# Editing a minibinder against an HTH cro/C1-type domain

The target, an HTH cro/C1-type domain-containing protein from Pseudomonadota: MKVEVEPTTAFCQVLRQQRLARQLTYQSLGLRAGLPSKFIFNLECGNERPSLDTVFKVAKALGYSGAGFVSLIERRIYGIDRELVSQSK

The starting design, an 80-residue minibinder: GLSLEELYASLSPEEKEAFNAIVDILGDLSEAKAKGILEVLFESFDSMSAEEIAEKIAKVLGIDDKEFLVDIIKRARKSQ

This is the structural model for those sequences.
């Protein structure tokens, strides 16, 4: 059985992965997004559920359109984004 | 005692991760607060629960909100 990741869990995982890939701290990502650093940390650890506005602010801060960022989350939900893509290509 | 640099250098990787996360989230800390946090981590990280450590650090910081500190400590321990 393929295990689907809950949407908010997928958001947390994508947020962490994308923040680290850009070598951003919670403080620097928060500055870019117009959100407090503590709020970014709480989003990433699952203590805050993101509003739609928050998703778009985070997406923009990470260099994505809202749709592009949501696509990453959706791929993570269904396990098709190949998080271990460091092999081959 | 030890200087800030000496205290930090004496920390384990997990203790450093916890300290670095606190600084990242809170921003610049006074030397006294930074040293107090380092001392709590150095002395207590392996001997106390995450909740007890967070309470001590919250007192050093003068804040009531301990929950993110608990989460930081727990995440730093899991990095092992």
């Amino acid at each position: 059985m393929k295990v689907e990741v809950e949407p908010t869990t997928a958001f947390c995982q994508v947020l962490r992965q994308q923040r680290l890939a850009r070598q951003l701290t919670y403080q620097s990502l928060g500055l870019r997004a117009g959100l407090p650093s503590k709020f970014i940390f709480n989003l990433e650890c699952g203590n805050e559920r993101p509003s739609l506005d928050t998703v778009f602010k985070v997406a923009k801060a990470l260099g994505y359109s809202g749709a592009g960022f949501v696509s990453l989350i959706e791929r993570r939900i269904y396990g098709i984004d190949r998080e271990l893509v460091s092999q081959s290509k | 005692g030890l200087s800030l640099e000496e205290l930090y250098a004496s920390l384990s990787p997990e203790e450093k991760e916890a300290f670095n996360a606190i600084v990242d989230i809170l921003g610049d800390l006074s030397e006294a607060k930074a040293k107090g946090i380092l001392e709590v981590l150095f002395e207590s990280f392996d001997s106390m629960s995450a909740e007890e450590i967070a309470e001590k650090i919250a007192k050093v910081l003068g804040i009531d909100d301990k929950e993110f500190l608990v989460d930081i400590i727990k995440r730093a321990r899991k990095s092992q």

Let's look first at the site. The target's helices present Arg16, Tyr26, Gln27, Ser37, Lys38, Phe41, Asn42, Glu44 and Cys45, and its loops add Thr25 and Asn47. All the structures here are computed, so every effect on binding is a prediction rather than a measurement.

We compare each mutant with the current lead, the best design so far. For now that is the starting design, which the modeling cannot place on the target with confidence.

## Ile72→Phe

When Ile72→Phe is modeled, the complex comes out less stable than with the starting design. The edit puts an aromatic ring in the binder's fifth helix, but neither version has a dependable pose, so contacts cannot tell us why. We keep Ile72.

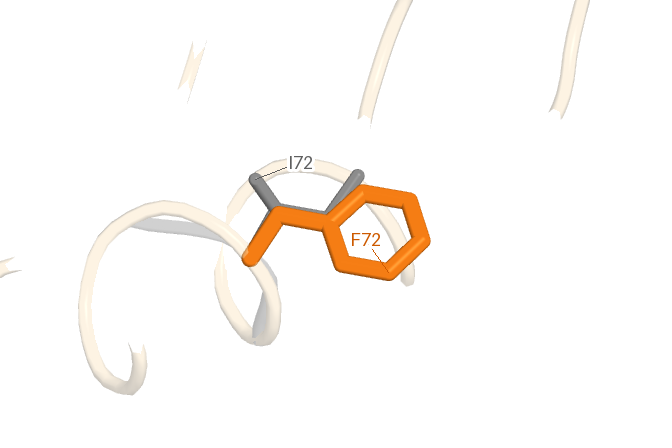
Ile72→Phe, with the old binder laid onto the new pose; close-ups show old side chains in gray, new ones in orange and target residues in blue, though none is near enough to draw here. These views use one predicted model apiece and draw its polar contacts as dashes; the text counts only contacts that most of the models share.

## Asp24→Phe and Ile72→Phe

Should Asp24→Phe and Ile72→Phe be made together, recognition of the target is predicted to deteriorate. The added edit trades an acid in the binder's second helix for a hydrophobic ring. The placement stays uncertain, and we keep neither edit.

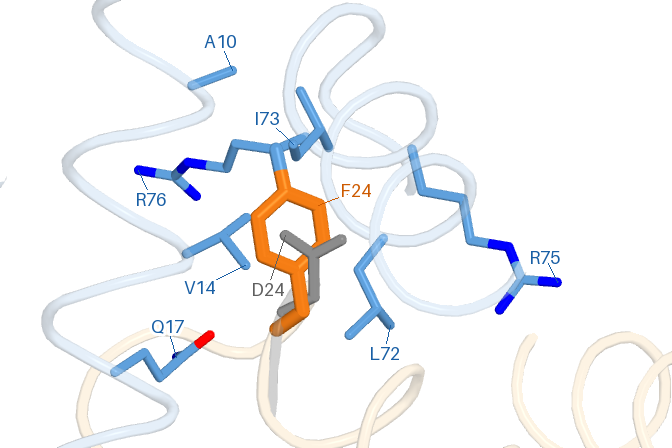
Asp24→Phe, with the old binder laid onto the new pose, near target residues including Val14, Gln17, Ile73 and Arg76.

## Asp24→Asn

The predicted effect of Asp24→Asn is reduced engagement of the target. Asparagine preserves the shape of aspartate while removing its charge, but there is still no reliable interface to interpret. The starting design stays.

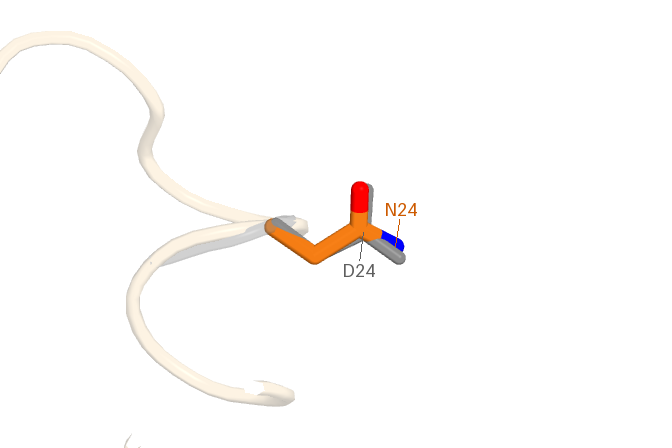
Asp24→Asn, with the old binder laid onto the new pose and no target residue near enough to draw.

## Phe68→Tyr

When you put Phe68→Tyr into the binder, predicted affinity falls. This adds just a hydroxyl to a ring in the fifth helix. With neither version convincingly docked, the cause is unclear, and Phe68 remains.

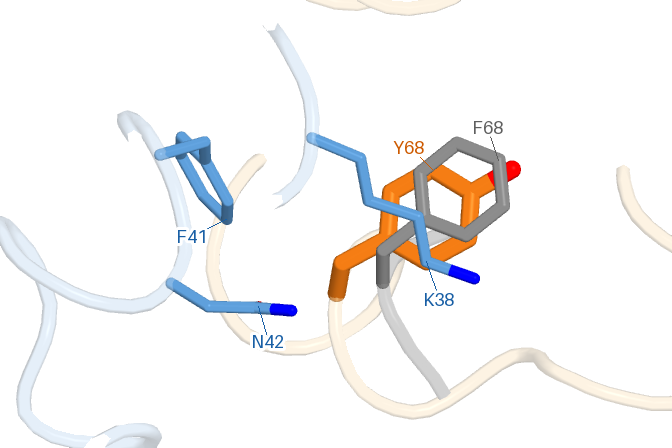
Phe68→Tyr beside target Lys38, Phe41 and Asn42.

## Ile72→Val and Arg75→His

When Ile72→Val and Arg75→His are modeled, the complex is greatly stabilized, and this mutant becomes the current lead. Now we have a pose we can read. From the binder's fifth helix, Val72 rests against target Phe41, while His75 lies against target Phe41, Glu44 and Cys45 and hydrogen-bonds to Glu44.

A shorter branched side chain and a compact polar ring plausibly let this helix settle over the target's aromatic surface. Because the edits arrive together, we cannot credit either alone.

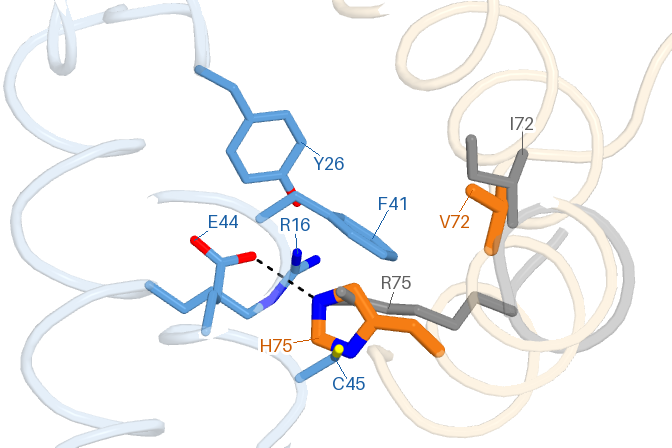
Ile72→Val and Arg75→His with target Arg16, Tyr26, Phe41, Glu44 and Cys45.

## Asp24→Ser and Ile25→Leu

Should Asp24→Ser and Ile25→Leu be made, we expect poorer recognition. In the current lead, binder Asp24 touches target Thr25 and Tyr26 and hydrogen-bonds to the backbone of Tyr26 and Gln27. Ser24 keeps the packing, but those bonds now run backbone to backbone. Leu25 retains isoleucine's contacts with target Tyr26, Lys38 and Phe41 and adds Ser37.

The second helix gains backbone hydrogen bonds to target Ser37 and Gln27, but the fifth loses ground: binder Phe68 and Asp71 leave target Phe41, and Asp71 loses its bond to target Asn47. Perhaps the binder tilts. We keep neither edit.

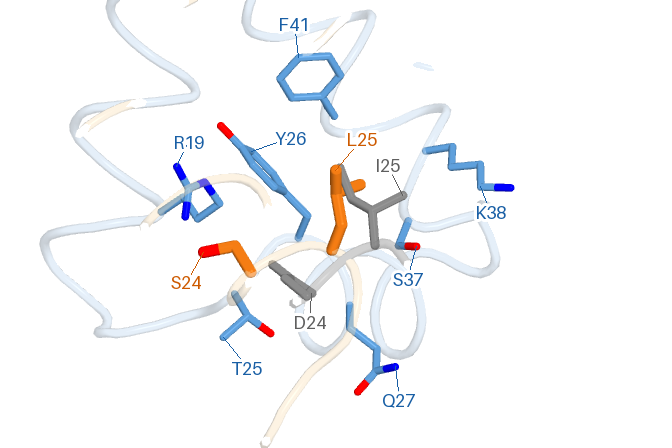
Asp24→Ser and Ile25→Leu among target Thr25, Tyr26, Gln27, Ser37, Lys38 and Phe41.

## Phe68→His

With Phe68→His, predicted engagement is sharply reduced. Binder Phe68 packs against target Lys38 and Phe41, whereas the histidine mutant has no trustworthy pose. A smaller, polar ring is probably a poor partner for a phenyl ring and the hydrocarbon stem of a lysine. Phe68 stays.

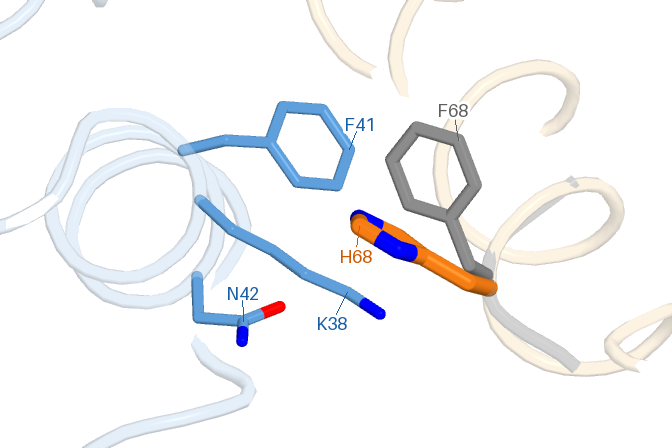
Phe68→His, laid onto the earlier design's pose, beside target Lys38, Phe41 and Asn42.

## Asp71→Arg

Put Asp71→Arg into the binder and predicted affinity rises, giving us a new current lead. In the fifth helix, Asp71 touches target Phe41 and hydrogen-bonds to Asn47. Arg71 instead bonds to target Asn42 and lies along Phe41, Cys45 and Asn47. The likely advantage is reach: arginine covers more surface and still ends in hydrogen-bond donors.

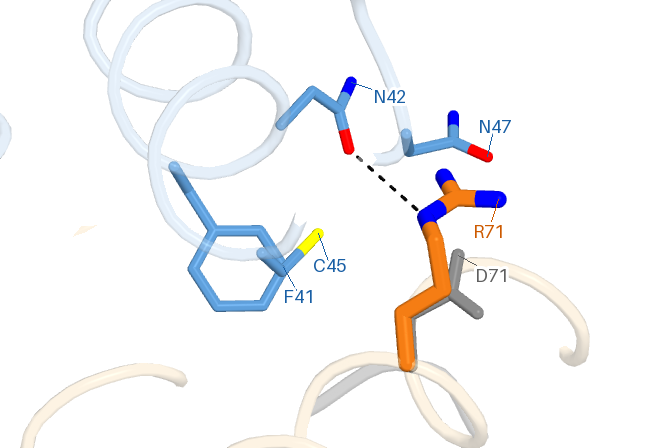
Asp71→Arg with target Phe41, Asn42, Cys45 and Asn47.

## Phe68→Trp

When Phe68→Trp is modeled, the complex is strongly destabilized. Tryptophan still touches target Lys38 but loses Phe41. Binder Ile25 gains a backbone bond to target Ser37, and binder Glu17 is no longer close to the like-charged target Glu44, yet these changes do not compensate. Taken with histidine, this suggests a spot that selects for size as well as hydrophobicity. We retain Phe68.

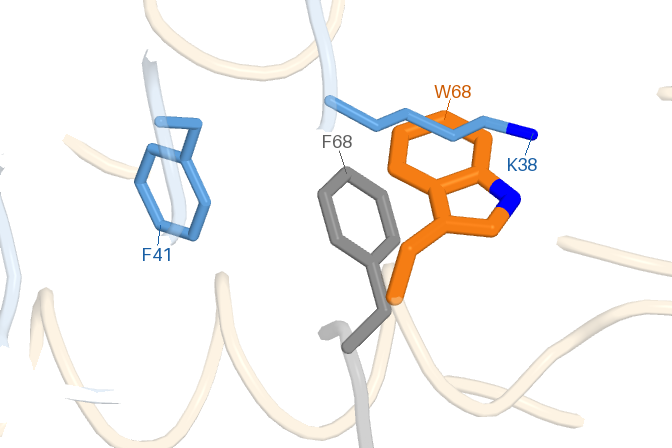
Phe68→Trp beside target Lys38 and Phe41.

## Ile25→Ala

Should Ile25→Ala be made, predicted recognition deteriorates badly. From the second helix, Ile25 contacts target Tyr26, Lys38 and Phe41 at once. With alanine, the binder no longer docks convincingly, presumably because a methyl group cannot span that hydrophobic patch. Ile25 stays.

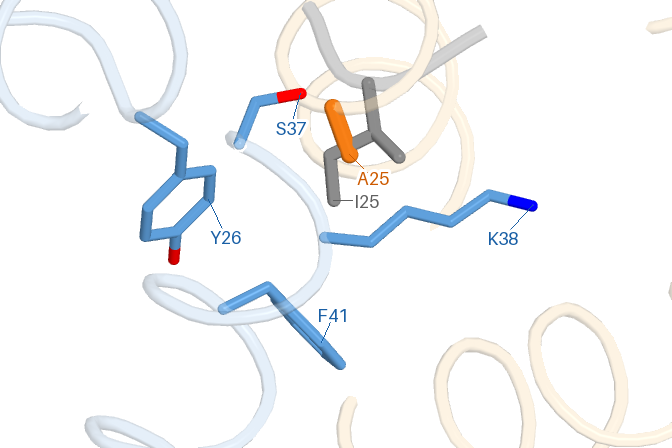
Ile25→Ala with target Tyr26, Ser37, Lys38 and Phe41.

## Leu4→Glu and Ala34→Lys

The computed effect of Leu4→Glu with Ala34→Lys is improved engagement, and both pass into the current lead. These positions, in the binder's first and third helices, make no lasting contact with the target before or after. Charged residues may suit the binder's own surface, but the contacts do not explain the gain.

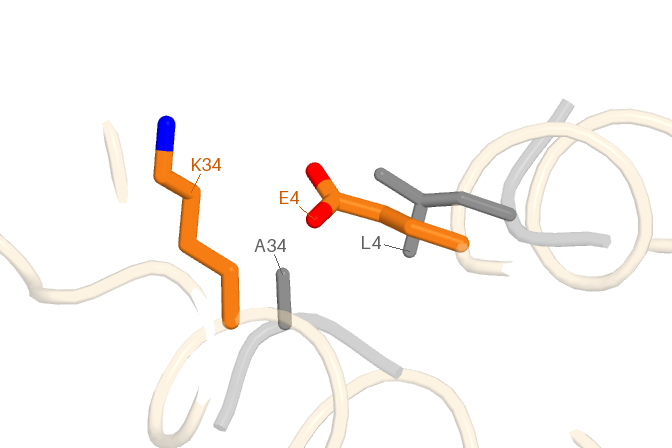
Leu4→Glu and Ala34→Lys, with no target residue near enough to draw.

## Ile25→Leu and Val40→Ile

When you introduce Ile25→Leu and Val40→Ile, predicted affinity roughly holds. Leu25 covers target Tyr26, Lys38 and Phe41 as isoleucine does, and it packs against Ser37 in place of a backbone hydrogen bond. Binder position 40, in the third helix, has no steady contact either way.

Elsewhere, binder Asp65 loses its salt bridge to target Lys38, and binder Arg71 leaves target Cys45. Leucine seems tolerable in this pairing, but the current lead is unchanged.

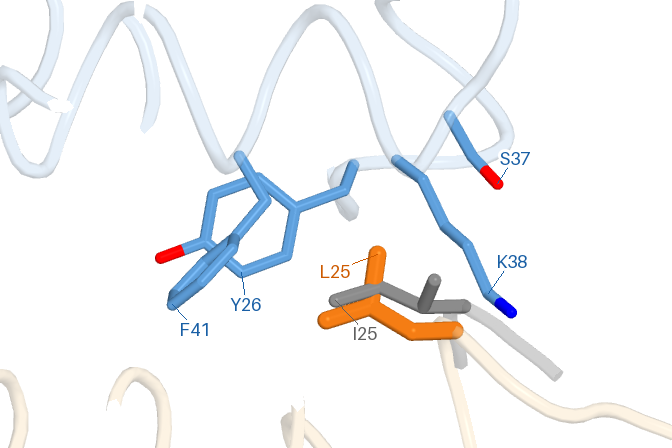
Ile25→Leu with target Tyr26, Ser37, Lys38 and Phe41.

## Ile25→Leu and His75→Met

Modeling Ile25→Leu with His75→Met gives a much less stable complex. Met75 keeps target Phe41 and Cys45 but loses both packing and hydrogen bonding with Glu44. Leu25 again trades the bond to target Ser37 for packing, and this time it also misses Lys38, whose salt bridge to binder Asp65 disappears.

Since leucine is tolerated alongside Val40→Ile, suspicion falls on methionine, whose side chain has no donor for a carboxylate. That remains an inference, and we drop both edits.

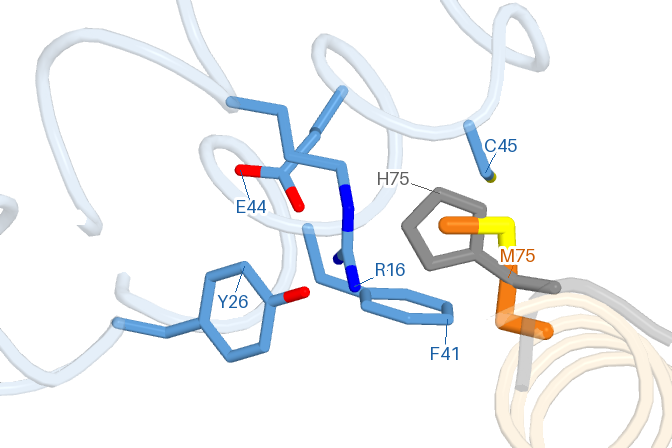
His75→Met with target Arg16, Tyr26, Phe41, Glu44 and Cys45.

## Ile25→Ala and Asp65→Ala

Should Ile25→Ala and Asp65→Ala be combined, recognition is expected to be far poorer. The pair removes the bulk at binder position 25 and the loop acid that pairs with target Lys38, and no credible pose survives. Ala25 is already very damaging alone, so we cannot tell what the salt bridge is worth. Neither edit is kept.

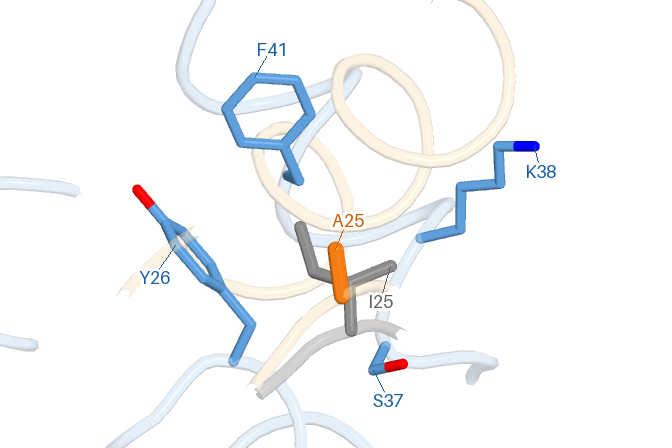
Ile25→Ala, laid onto the earlier design's pose, with target Tyr26, Ser37, Lys38 and Phe41.

## Ala21→Glu and Asp24→Val

For Ala21→Glu with Asp24→Val, modeled engagement is greatly reduced, and the placement becomes uncertain. Both sit in the binder's second helix. Ala21 only grazes target Tyr26, and glutamate might crowd it. Valine's side chain, meanwhile, cannot accept hydrogen bonds from the backbone of target Tyr26 and Gln27. Either could be responsible, and we keep the current lead.

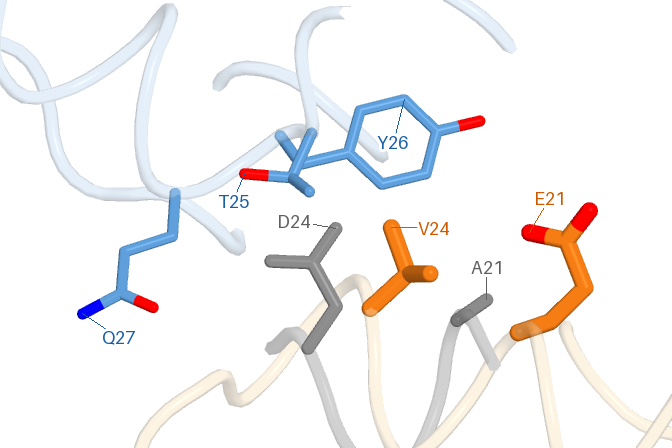
Ala21→Glu and Asp24→Val near target Thr25, Tyr26 and Gln27.

## His75→Tyr and Ser79→Gln

When you put His75→Tyr and Ser79→Gln into the binder, predicted affinity rises, and this mutant becomes the current lead. Tyr75 preserves histidine's packing with target Phe41, Glu44 and Cys45 and its bond to Glu44. It also reaches target Arg16, adding packing and a hydrogen bond. In the binder's tail, Gln79 keeps serine's bond to that arginine and now lies against it too.

Binder Arg71 gives up its contact with target Cys45, but the closer hold on Arg16 plausibly outweighs that. Tyrosine's hydroxyl can both donate and accept hydrogen bonds, which suits an acid and a base side by side. Still, we cannot divide the credit between the edits.

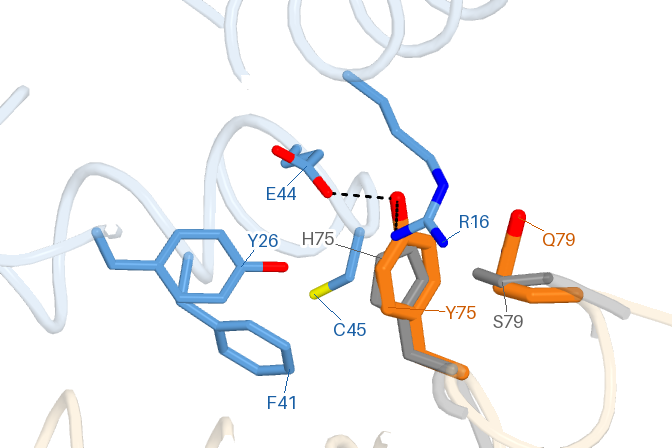
His75→Tyr and Ser79→Gln with target Arg16, Tyr26, Phe41, Glu44 and Cys45.

## Ile25→Val and Tyr75→Trp

When Ile25→Val and Tyr75→Trp are modeled, the complex is markedly destabilized. Val25 keeps the same target partners as isoleucine. Trp75 holds only target Phe41 and Cys45, losing Arg16 and Glu44, and binder Gln79 stops packing against Arg16.

As with methionine, hydrophobic contact survives while the polar bonds go. That points toward tryptophan, although the smaller valine may contribute. Both edits are set aside.

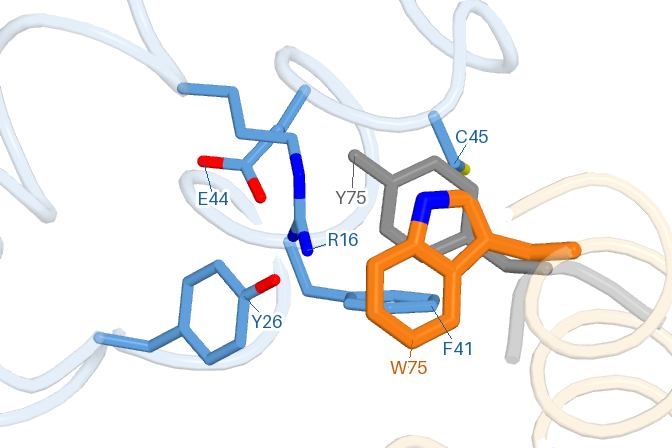
Tyr75→Trp with target Arg16, Tyr26, Phe41, Glu44 and Cys45.

## Asp24→Tyr

Should Asp24→Tyr be made, predicted recognition deteriorates sharply. Tyrosine touches only target Thr25, losing the packing against Tyr26 and the bonds to the backbone of Tyr26 and Gln27. Here a single edit isolates the position. A short carboxylate is well suited to accepting bonds from exposed backbone amides, and a long ring probably cannot fit the same way. Asp24 stays.

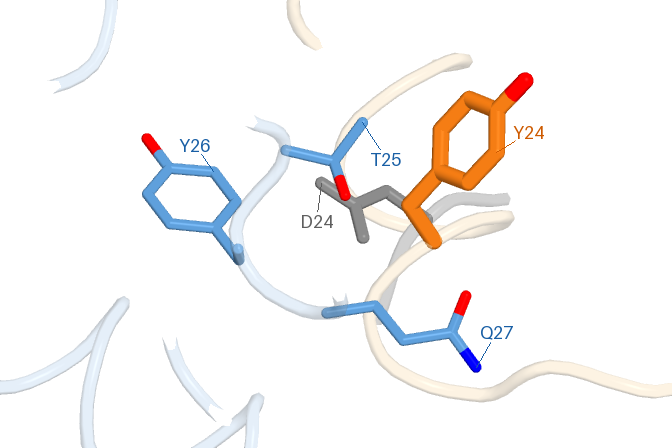
Asp24→Tyr beside target Thr25, Tyr26 and Gln27.

## Asp24→Val and Phe68→Leu

The predicted effect of Asp24→Val with Phe68→Leu is a large loss of engagement, with no dependable pose left. Valine removes the carboxylate that bonds to the target's backbone, and leucine removes the ring that meets target Lys38 and Phe41. Two apparent anchors change at once, so we cannot apportion the loss. The current lead stands.

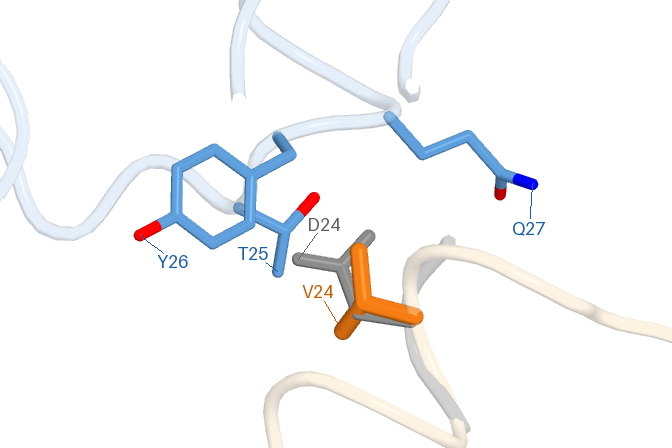
Asp24→Val, laid onto the earlier design's pose, near target Thr25, Tyr26 and Gln27.

## What this target wants from a binder

The best design overall carries Leu4→Glu, Ala34→Lys, Asp71→Arg, Ile72→Val, Arg75→Tyr (by way of histidine) and Ser79→Gln. It is predicted to bind far better than the starting design, through a confidently modeled interface.

Its sequence: GLSEEELYASLSPEEKEAFNAIVDILGDLSEAKKKGILEVLFESFDSMSAEEIAEKIAKVLGIDDKEFLVRVIKYARKQQ

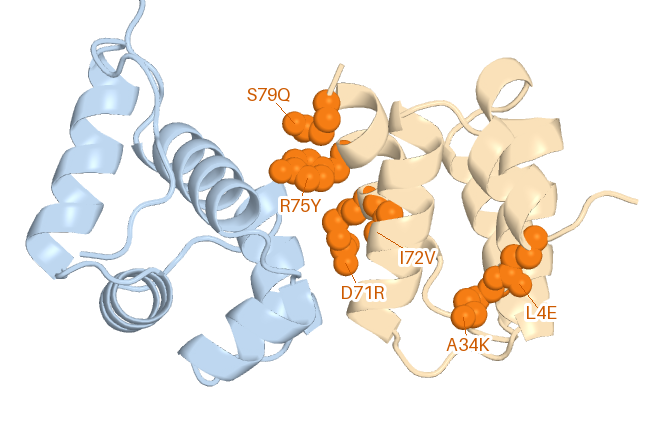
The final complex, with the target in pale blue, the binder in pale orange and side chains that differ from the start as orange spheres.

So what do the predictions favor? At the center, they favor a close fit around target Phe41, supplied by binder Ile25, Phe68, Arg71, Val72 and Tyr75. Position 25 wants a substantial aliphatic side chain, position 68 suits phenylalanine, and position 72 accommodates a compact valine.

Around that center, they favor polar groups of the right reach. Binder Asp24 meets the backbone of target Tyr26 and Gln27, and the long Arg71 reaches target Asn42. Tyr75 bonds to both target Arg16 and Glu44, with Gln79 also holding Arg16. Binder Glu17 and Asp65 form salt bridges to target Arg16 and Lys38, respectively, though neither is tested alone.

The predictions argue against alanine at binder position 25, histidine or tryptophan at 68, and bulky or hydrophobic replacements for Asp24. Less firmly, because the evidence comes from paired edits, they warn against side chains at 75 that cover the hydrophobic patch but give up the hydrogen bond to target Glu44.